# Editing a minibinder against a DUF1963 protein

The target is a bacterial DUF1963 domain-containing protein.

Target sequence: MRWPWSAAPLPRLEDAQADVVLQDLLSRDGARITDAARTVAWLFSPSSLEALATHADLIEQRCQGIALGGMLISNQAHLKAALKRLRYWRAREGCLCALNPGYPFFDPRRLLEQGQMRLLSVGEAEGGWGECHAVACAQCGRHWQAIDREYHYPWWEWMAA

Starting binder: NGALEEEKGILPFFIRVFDALIEEFEEQNPGASPKAKKAAFREIRKFMEKNREELIEIFRALQ

Modelled complex:
Amino acid sequence: MRWPWSAAPLPRLEDAQADVVLQDLLSRDGARITDAARTVAWLFSPSSLEALATHADLIEQRCQGIALGGMLISNQAHLKAALKRLRYWRAREGCLCALNPGYPFFDPRRLLEQGQMRLLSVGEAEGGWGECHAVACAQCGRHWQAIDREYHYPWWEWMAA
Amino acid sequence: NGALEEEKGILPFFIRVFDALIEEFEEQNPGASPKAKKAAFREIRKFMEKNREELIEIFRALQ
């Protein structure tokens, strides 16, 4: 269906990397939205976050009614995490690490590799089938325990220490 | 065409399938190490993803 009052052209960003992410989020294509949402959920670049955060409401509006799929967890989890991160950044609410408890895919080992966390210790999770990483945020120094709860999906439980 | 939300009940159905498969794994592999169980989680997720369309057809037939 075509309407003469079709929406205005979509916004573009000068930062090419952020612009690719934005266009995917606005695409109304479930796979592109999901992949871009995963990217935003892991985003640490202040300039990228600033550029994308301006459009959080438009992103949410464009994604309404789009089935993102999933199997053992809805891919909506990635979009929800992405939007929360952009809004958190825009509101200047604090360190991004405070968002870790809300997103089960924050693997502490990847954060250590990226230099976003410093390792304090590694132990066994309750029951002996996973690891518990005690880490400190490289940005704000806050201590966390990241507990491997993998079952239906990769799942890290983040708890303030 | 507008996209539709996920079919109601399909995610709980997938979870029940996963749980049944891990129960089968445990019956066939008593004493499996924690690492072996985690590897089984991953193999079961991979198997279910590979067979996603067939699982969806089964779910729909049960409705």

Every structure and verdict on binding here comes from computation, with no experimental measurement behind it.

## 1. Position 45

The binder's R45, in helix 2, rests against target L72, H152 and Y153, forms a salt bridge with E150 and hydrogen-bonds to the Y151 backbone. What does R to L at position 45 do?

Prediction: The modelled interface deteriorates sharply, leaving no reliable binding pose. Leucine can form neither polar link, which probably explains the loss. The starting binder remains the working design.

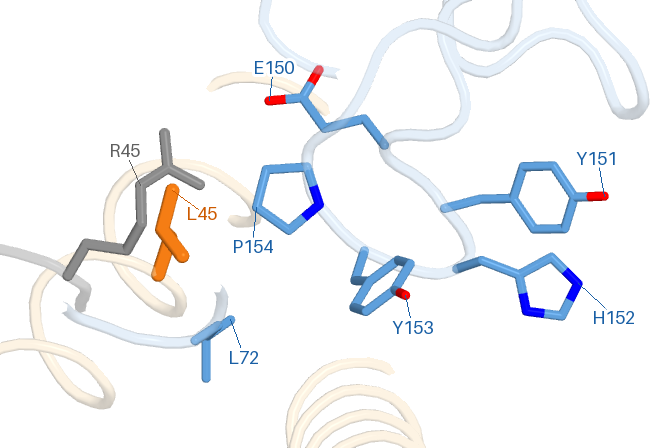
R to L at position 45, with the old side chain gray, the new one orange, and target residues, including L72, E150 and Y151, blue. These views use one predicted model apiece and draw its polar contacts as dashes; only those that persist from model to model count as bonds in the text.

## 2. Positions 5, 15 and 48

Binder E5 grazes target A67, while I15 meets target H152 and M48 meets target M71. What follows from E to W at position 5, I to S at 15 and M to E at 48?

Prediction: This variant is a far poorer predicted binder and cannot be placed with confidence. Making two hydrophobic contacts polar may be responsible, though the edits are not separated here.

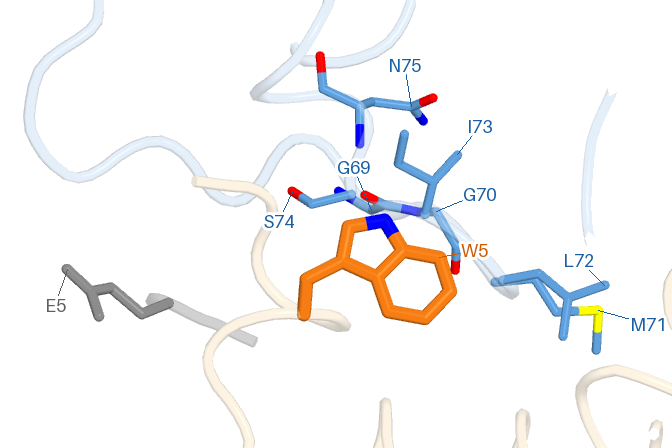
E to W at position 5, overlaid on the earlier pose beside target G69 through N75.

## 3. Positions 6, 19 and 41

Binder E6 hydrogen-bonds to the target's G69 backbone, and D19 to its Y151 and H152. Binder F41 lies against target W129, E150 and Y151. How do E to D at position 6, D to R at 19 and F to Y at 41 fare?

Prediction: Together they are predicted to be very harmful, and no dependable pose emerges. Shorter reach, reversed charge or an added hydroxyl could each contribute.

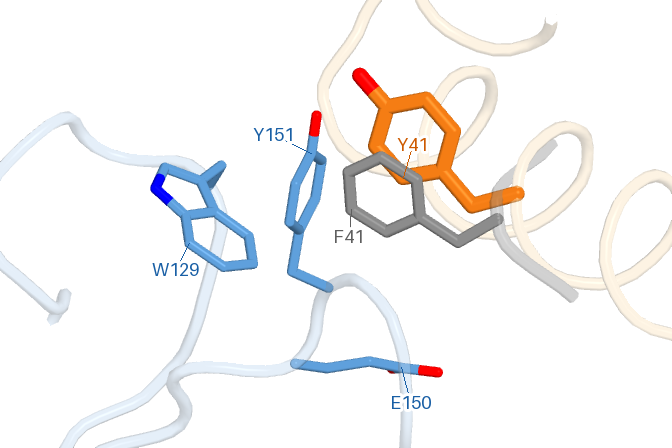
F to Y at position 41, overlaid on the earlier pose with target W129, E150 and Y151.

## 4. Position 54

Binder E54, in helix 2, makes no lasting contact with the target. Does E to R at position 54 matter?

Prediction: The edit is predicted to be harmless, but is not kept. Arginine finds no partner either, which likely explains the tolerance, although binder R45 loses its packing against target H152.

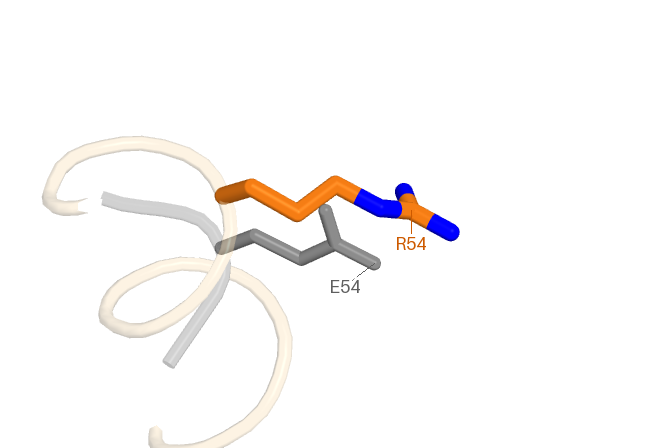
E to R at position 54, with no target residue near enough to draw.

## 5. Position 22

In helix 1, binder I22 only brushes target Y151. What comes of I to F at position 22?

Prediction: The modelled interface improves, and this becomes the working design. F22 still only brushes Y151. Binder K38 and R45 gain hydrogen bonds to the backbones of target W129 and H152, respectively, while D19 loses its bond to target Y151 and K38 its salt bridge to target E150. The larger ring may act indirectly, shifting how the binder sits.

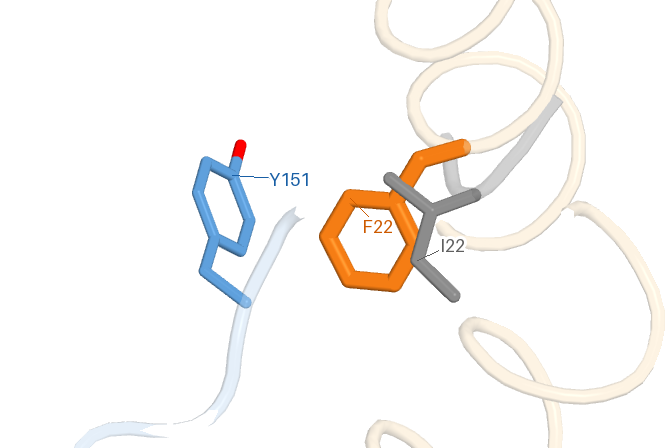
I to F at position 22, beside target Y151.

## 6. Position 19

Binder D19 retains a hydrogen bond to target H152. What is the effect of D to L at position 19?

Prediction: The variant is far inferior by the score, with no convincing pose. Leucine's side chain cannot hydrogen-bond, suggesting that the histidine needs a polar partner here.

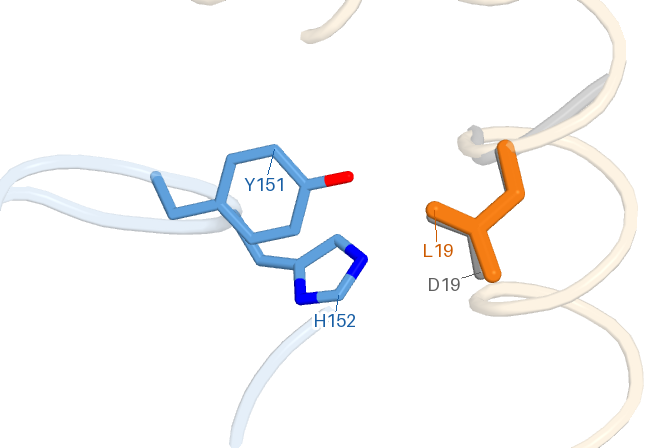
D to L at position 19, overlaid on the earlier pose near target Y151 and H152.

## 7. Position 45

Binder R45 now bonds to the backbones of target Y151 and H152, pairs with E150 and touches L72 and Y153. How does R to K at position 45 compare?

Prediction: Lysine gives a much poorer predicted binder whose placement is uncertain. Positive charge alone seems insufficient: arginine's broad guanidinium group can donate hydrogen bonds to more widely spaced partners.

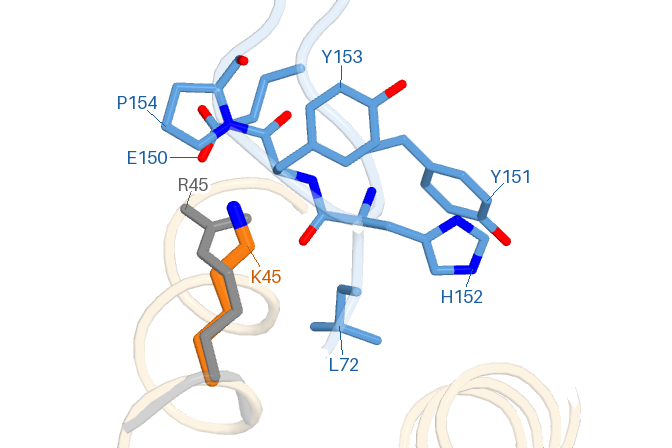
R to K at position 45, overlaid on the earlier pose among target L72 and E150 through P154.

## 8. Position 11

Binder L11, in helix 1, sits against target M71 and S74. What happens with L to Q at position 11?

Prediction: The edit is predicted to be helpful and joins the working design. Q11 keeps the S74 contact and hydrogen-bonds to the target's G70 backbone, which binder R52 releases. Binder I15 also gains contact with target L72. An amide plausibly suits this loop's available backbone groups.

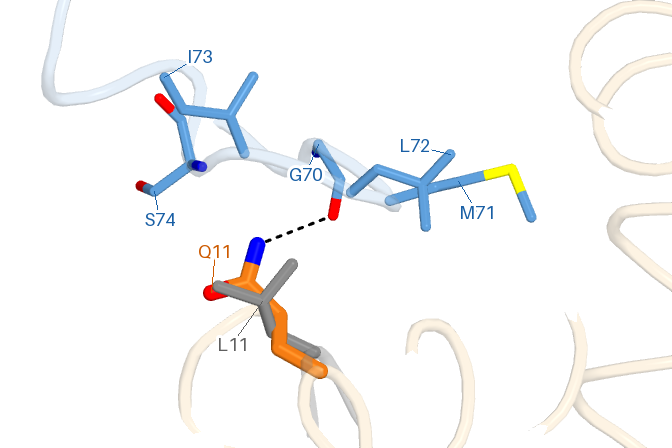
L to Q at position 11, alongside target G70 through S74.

## 9. Position 45

Binder R45 keeps its polar links while nestling among target L72, H152, Y153 and P154. What about R to M at position 45?

Prediction: The modelled interface deteriorates severely, and no trustworthy pose remains. Methionine offers length, as lysine offered charge, but the site appears to need arginine's combination of reach, charge and hydrogen bonding.

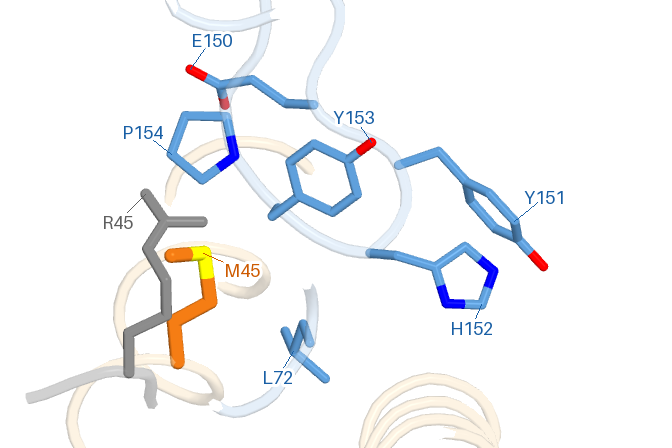
R to M at position 45, with target L72 and E150 through P154.

## 10. Position 14

Binder F14, in helix 1, leans on target M71. What does F to N at position 14 bring?

Prediction: The variant is about level by the score, so F14 stays. N14 touches M71 and bonds to its backbone. Binder L4 gains packing on target G65 and A67, and E7 on A67, while M48 loses target L72. These gains and losses may cancel.

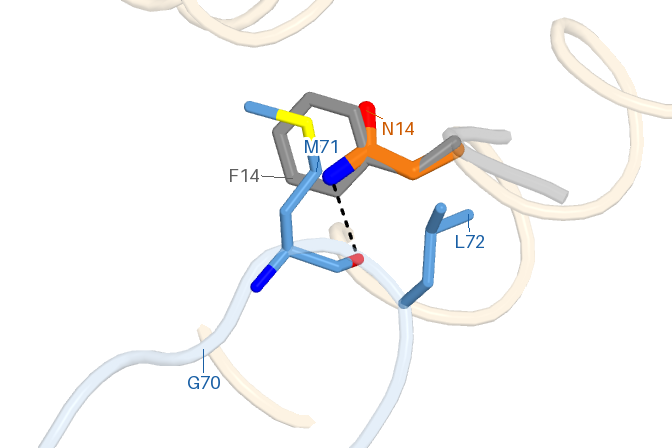
F to N at position 14, near target G70, M71 and L72.

## 11. Position 5

Binder E5 only skims target A67 and Q76. Does E to K at position 5 make a difference?

Prediction: Modelled binding is essentially unchanged, as is the working design's sequence. K5 merely grazes A67, so charge probably counts for little at this edge.

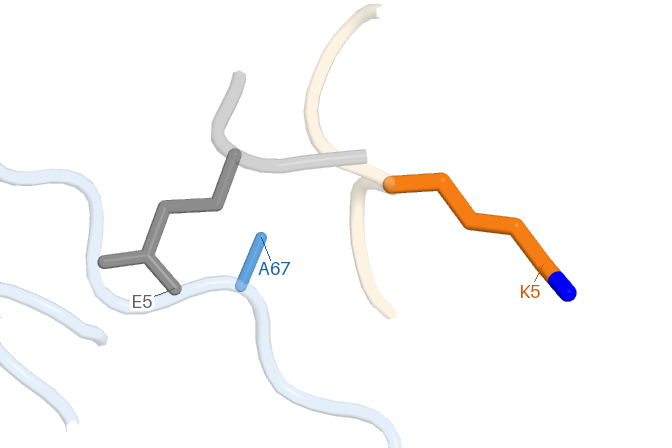
E to K at position 5 near target A67, with the old binder overlaid on the new pose.

## 12. Position 5

With binder E5 still lightly touching target A67 and Q76, how does E to W at position 5 fare alone?

Prediction: It is predicted to be harmless, with no clear gain, and is not adopted. W5 spreads across target G69, G70, M71, I73 and S74. Binder R52 regains its bond to the G70 backbone, and M48 loses target L72. The contacts do not explain why so much packing brings no benefit, but the result points suspicion toward the other edits in variant 2.

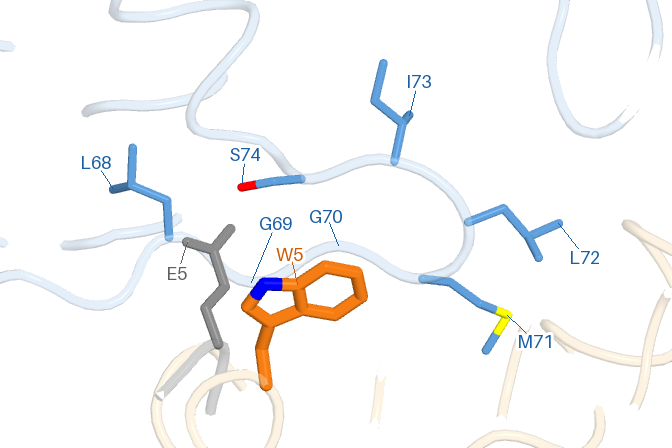
E to W at position 5, beside target L68 through S74.

## 13. Positions 11, 12 and 14

Binder Q11 bonds to the target's G70 backbone and touches its S74. Binder P12 has no steady partner, and F14 meets target M71. What results from Q to L at position 11, P to A at 12 and F to N at 14?

Prediction: This is a better predicted binder, and all three edits enter the working design. L11 now lies against target L72 and I73, and N14 bonds to the target's M71 backbone. Binder N1 bonds to the backbone of target G65 and L4 packs against target G65 and A67, while I15 loosens from target L72 and H152.

Removing proline may let helix 1 settle differently. That is an inference, since the alanine is never tested alone.

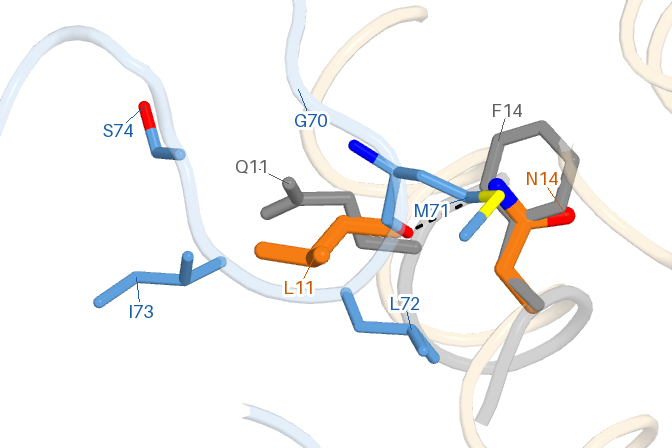
Q to L at position 11 and F to N at position 14, with target G70 through S74.

## 14. Position 52

Binder R52, in helix 2, now scarcely reaches target M71. What does R to K at position 52 change?

Prediction: The modelled interface holds roughly steady, and R52 stays. K52 has no stable contact, and binder E49 loses its own with M71, suggesting that both contacts are peripheral.

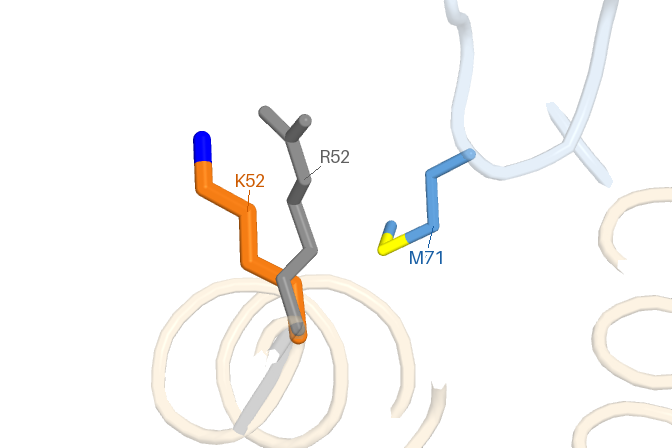
R to K at position 52, near target M71.

## 15. Positions 7, 11 and 49

Binder E7 touches target A67 and G69 and bonds to the L68 and G69 backbones. Binder L11 meets target L72 and I73, and E49 meets target M71. How do E to R at position 7, L to E at 11 and E to M at 49 play out?

Prediction: The variant is inferior by the score. R7 keeps only its G69 packing, E11 shifts to target S74, and M49 still touches M71. Lost backbone bonds and hydrophobic contacts plausibly outweigh binder I15's renewed packing on target L72 and H152.

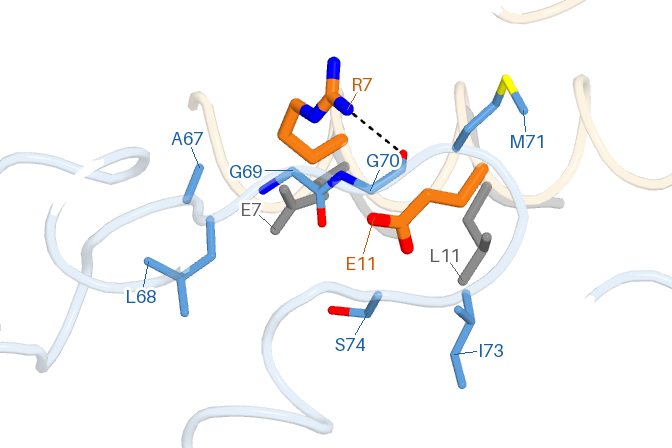
E to R at position 7 and L to E at position 11, with target residues including L68, G69, I73 and S74.

## 16. Positions 4, 15 and 41

Binder L4 contacts target G65 and A67, I15 grazes target L72 and H152, and F41 covers target W129, E150 and Y151. What follows from L to V at position 4, I to L at 15 and F to E at 41?

Prediction: The set is predicted to be strongly harmful. V4 keeps the same partners and L15 packs more firmly, but E41 retains only Y151. Binder P34 loses target G128, while L55 gains target M71. Trading a ring for an acid beside target E150 is the likeliest cause, though it is not isolated.

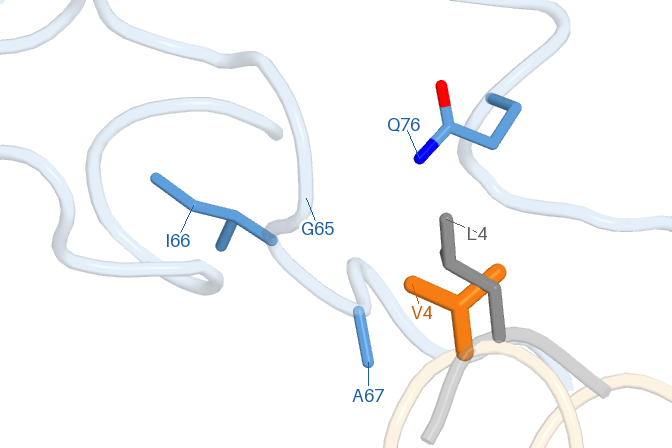
L to V at position 4, with target G65, I66, A67 and Q76.

## 17. Position 15

Binder I15 makes only glancing contact with target L72 and H152. Does I to P at position 15 matter?

Prediction: Expected binding falls steeply, with no credible pose. Proline lacks the backbone NH that a helix uses for hydrogen bonding, so it probably distorts helix 1.

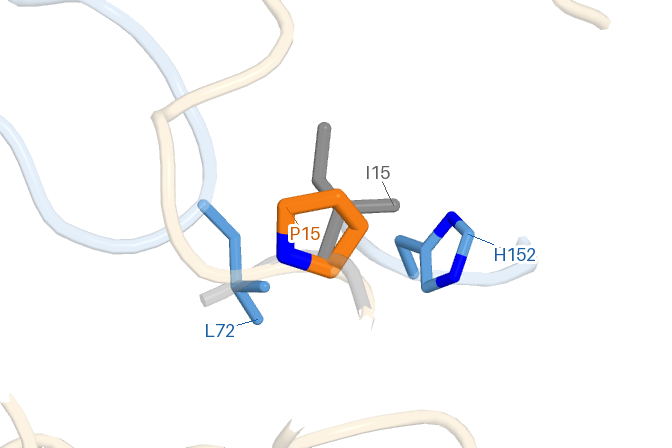
I to P at position 15, near target L72 and H152.

## 18. Positions 3, 22 and 41

Binder A3 brushes target A67, F22 rests on target Y151, and F41 spans target W129, E150 and Y151. What comes of A to D at position 3, F to L at 22 and F to K at 41?

Prediction: The modelled interface deteriorates. D3 and L22 keep their predecessors' contacts, while K41 holds W129 and Y151 but loses E150. Binder K38 trades its bond to the W129 backbone for a salt bridge with E150. Losing two aromatic rings may weaken the fit, though no single edit can be blamed.

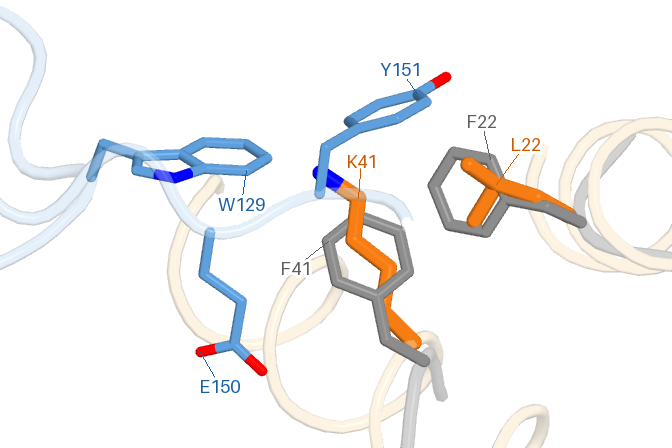
F to K at position 41 and F to L at position 22, with target W129, E150 and Y151.

## The final design

Variant 13 is the best overall, a far better predicted binder than the start, with a confidently modelled interface. Its net edits are P to A at position 12, F to N at 14 and I to F at 22.

Final sequence: NGALEEEKGILAFNIRVFDALFEEFEEQNPGASPKAKKAAFREIRKFMEKNREELIEIFRALQ

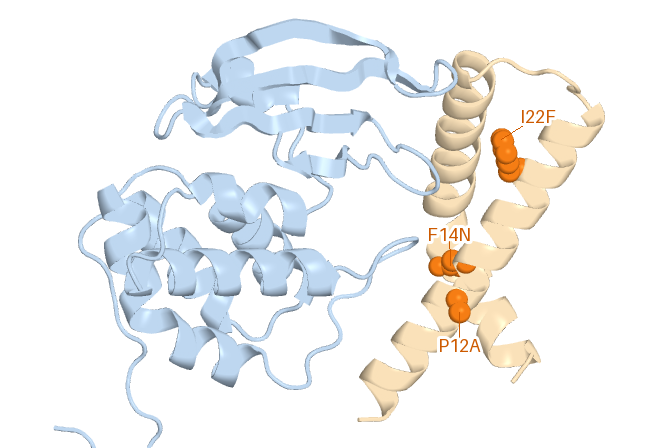
The final complex, with the target pale blue, the binder pale orange and side chains that differ from the start as orange spheres.

## What this target wants

Around target E150 to Y153, the predictions favor arginine at binder position 45 and a hydrogen-bonding partner such as aspartate at 19. They also appear to favor aromatic packing: binder F18, F22 and F41 gather around target Y151, with F41 reaching target W129. Binder K38 and R42 supply positive charges for target D148 and E150.

Along the target's G65 to S74 loop, the favored design combines hydrogen bonds to the backbone, from binder N1, E7 and N14, with hydrophobic contacts from L4, L11 and M48. Binder positions 5, 52 and 54 tolerate the single edits tried.

The predictions argue against replacing binder R45, even with lysine, and against leucine at 19 or proline at 15. Less certainly, because the evidence comes from combined edits, they discourage charged residues at 11 and 41 and reversing the charge at 7.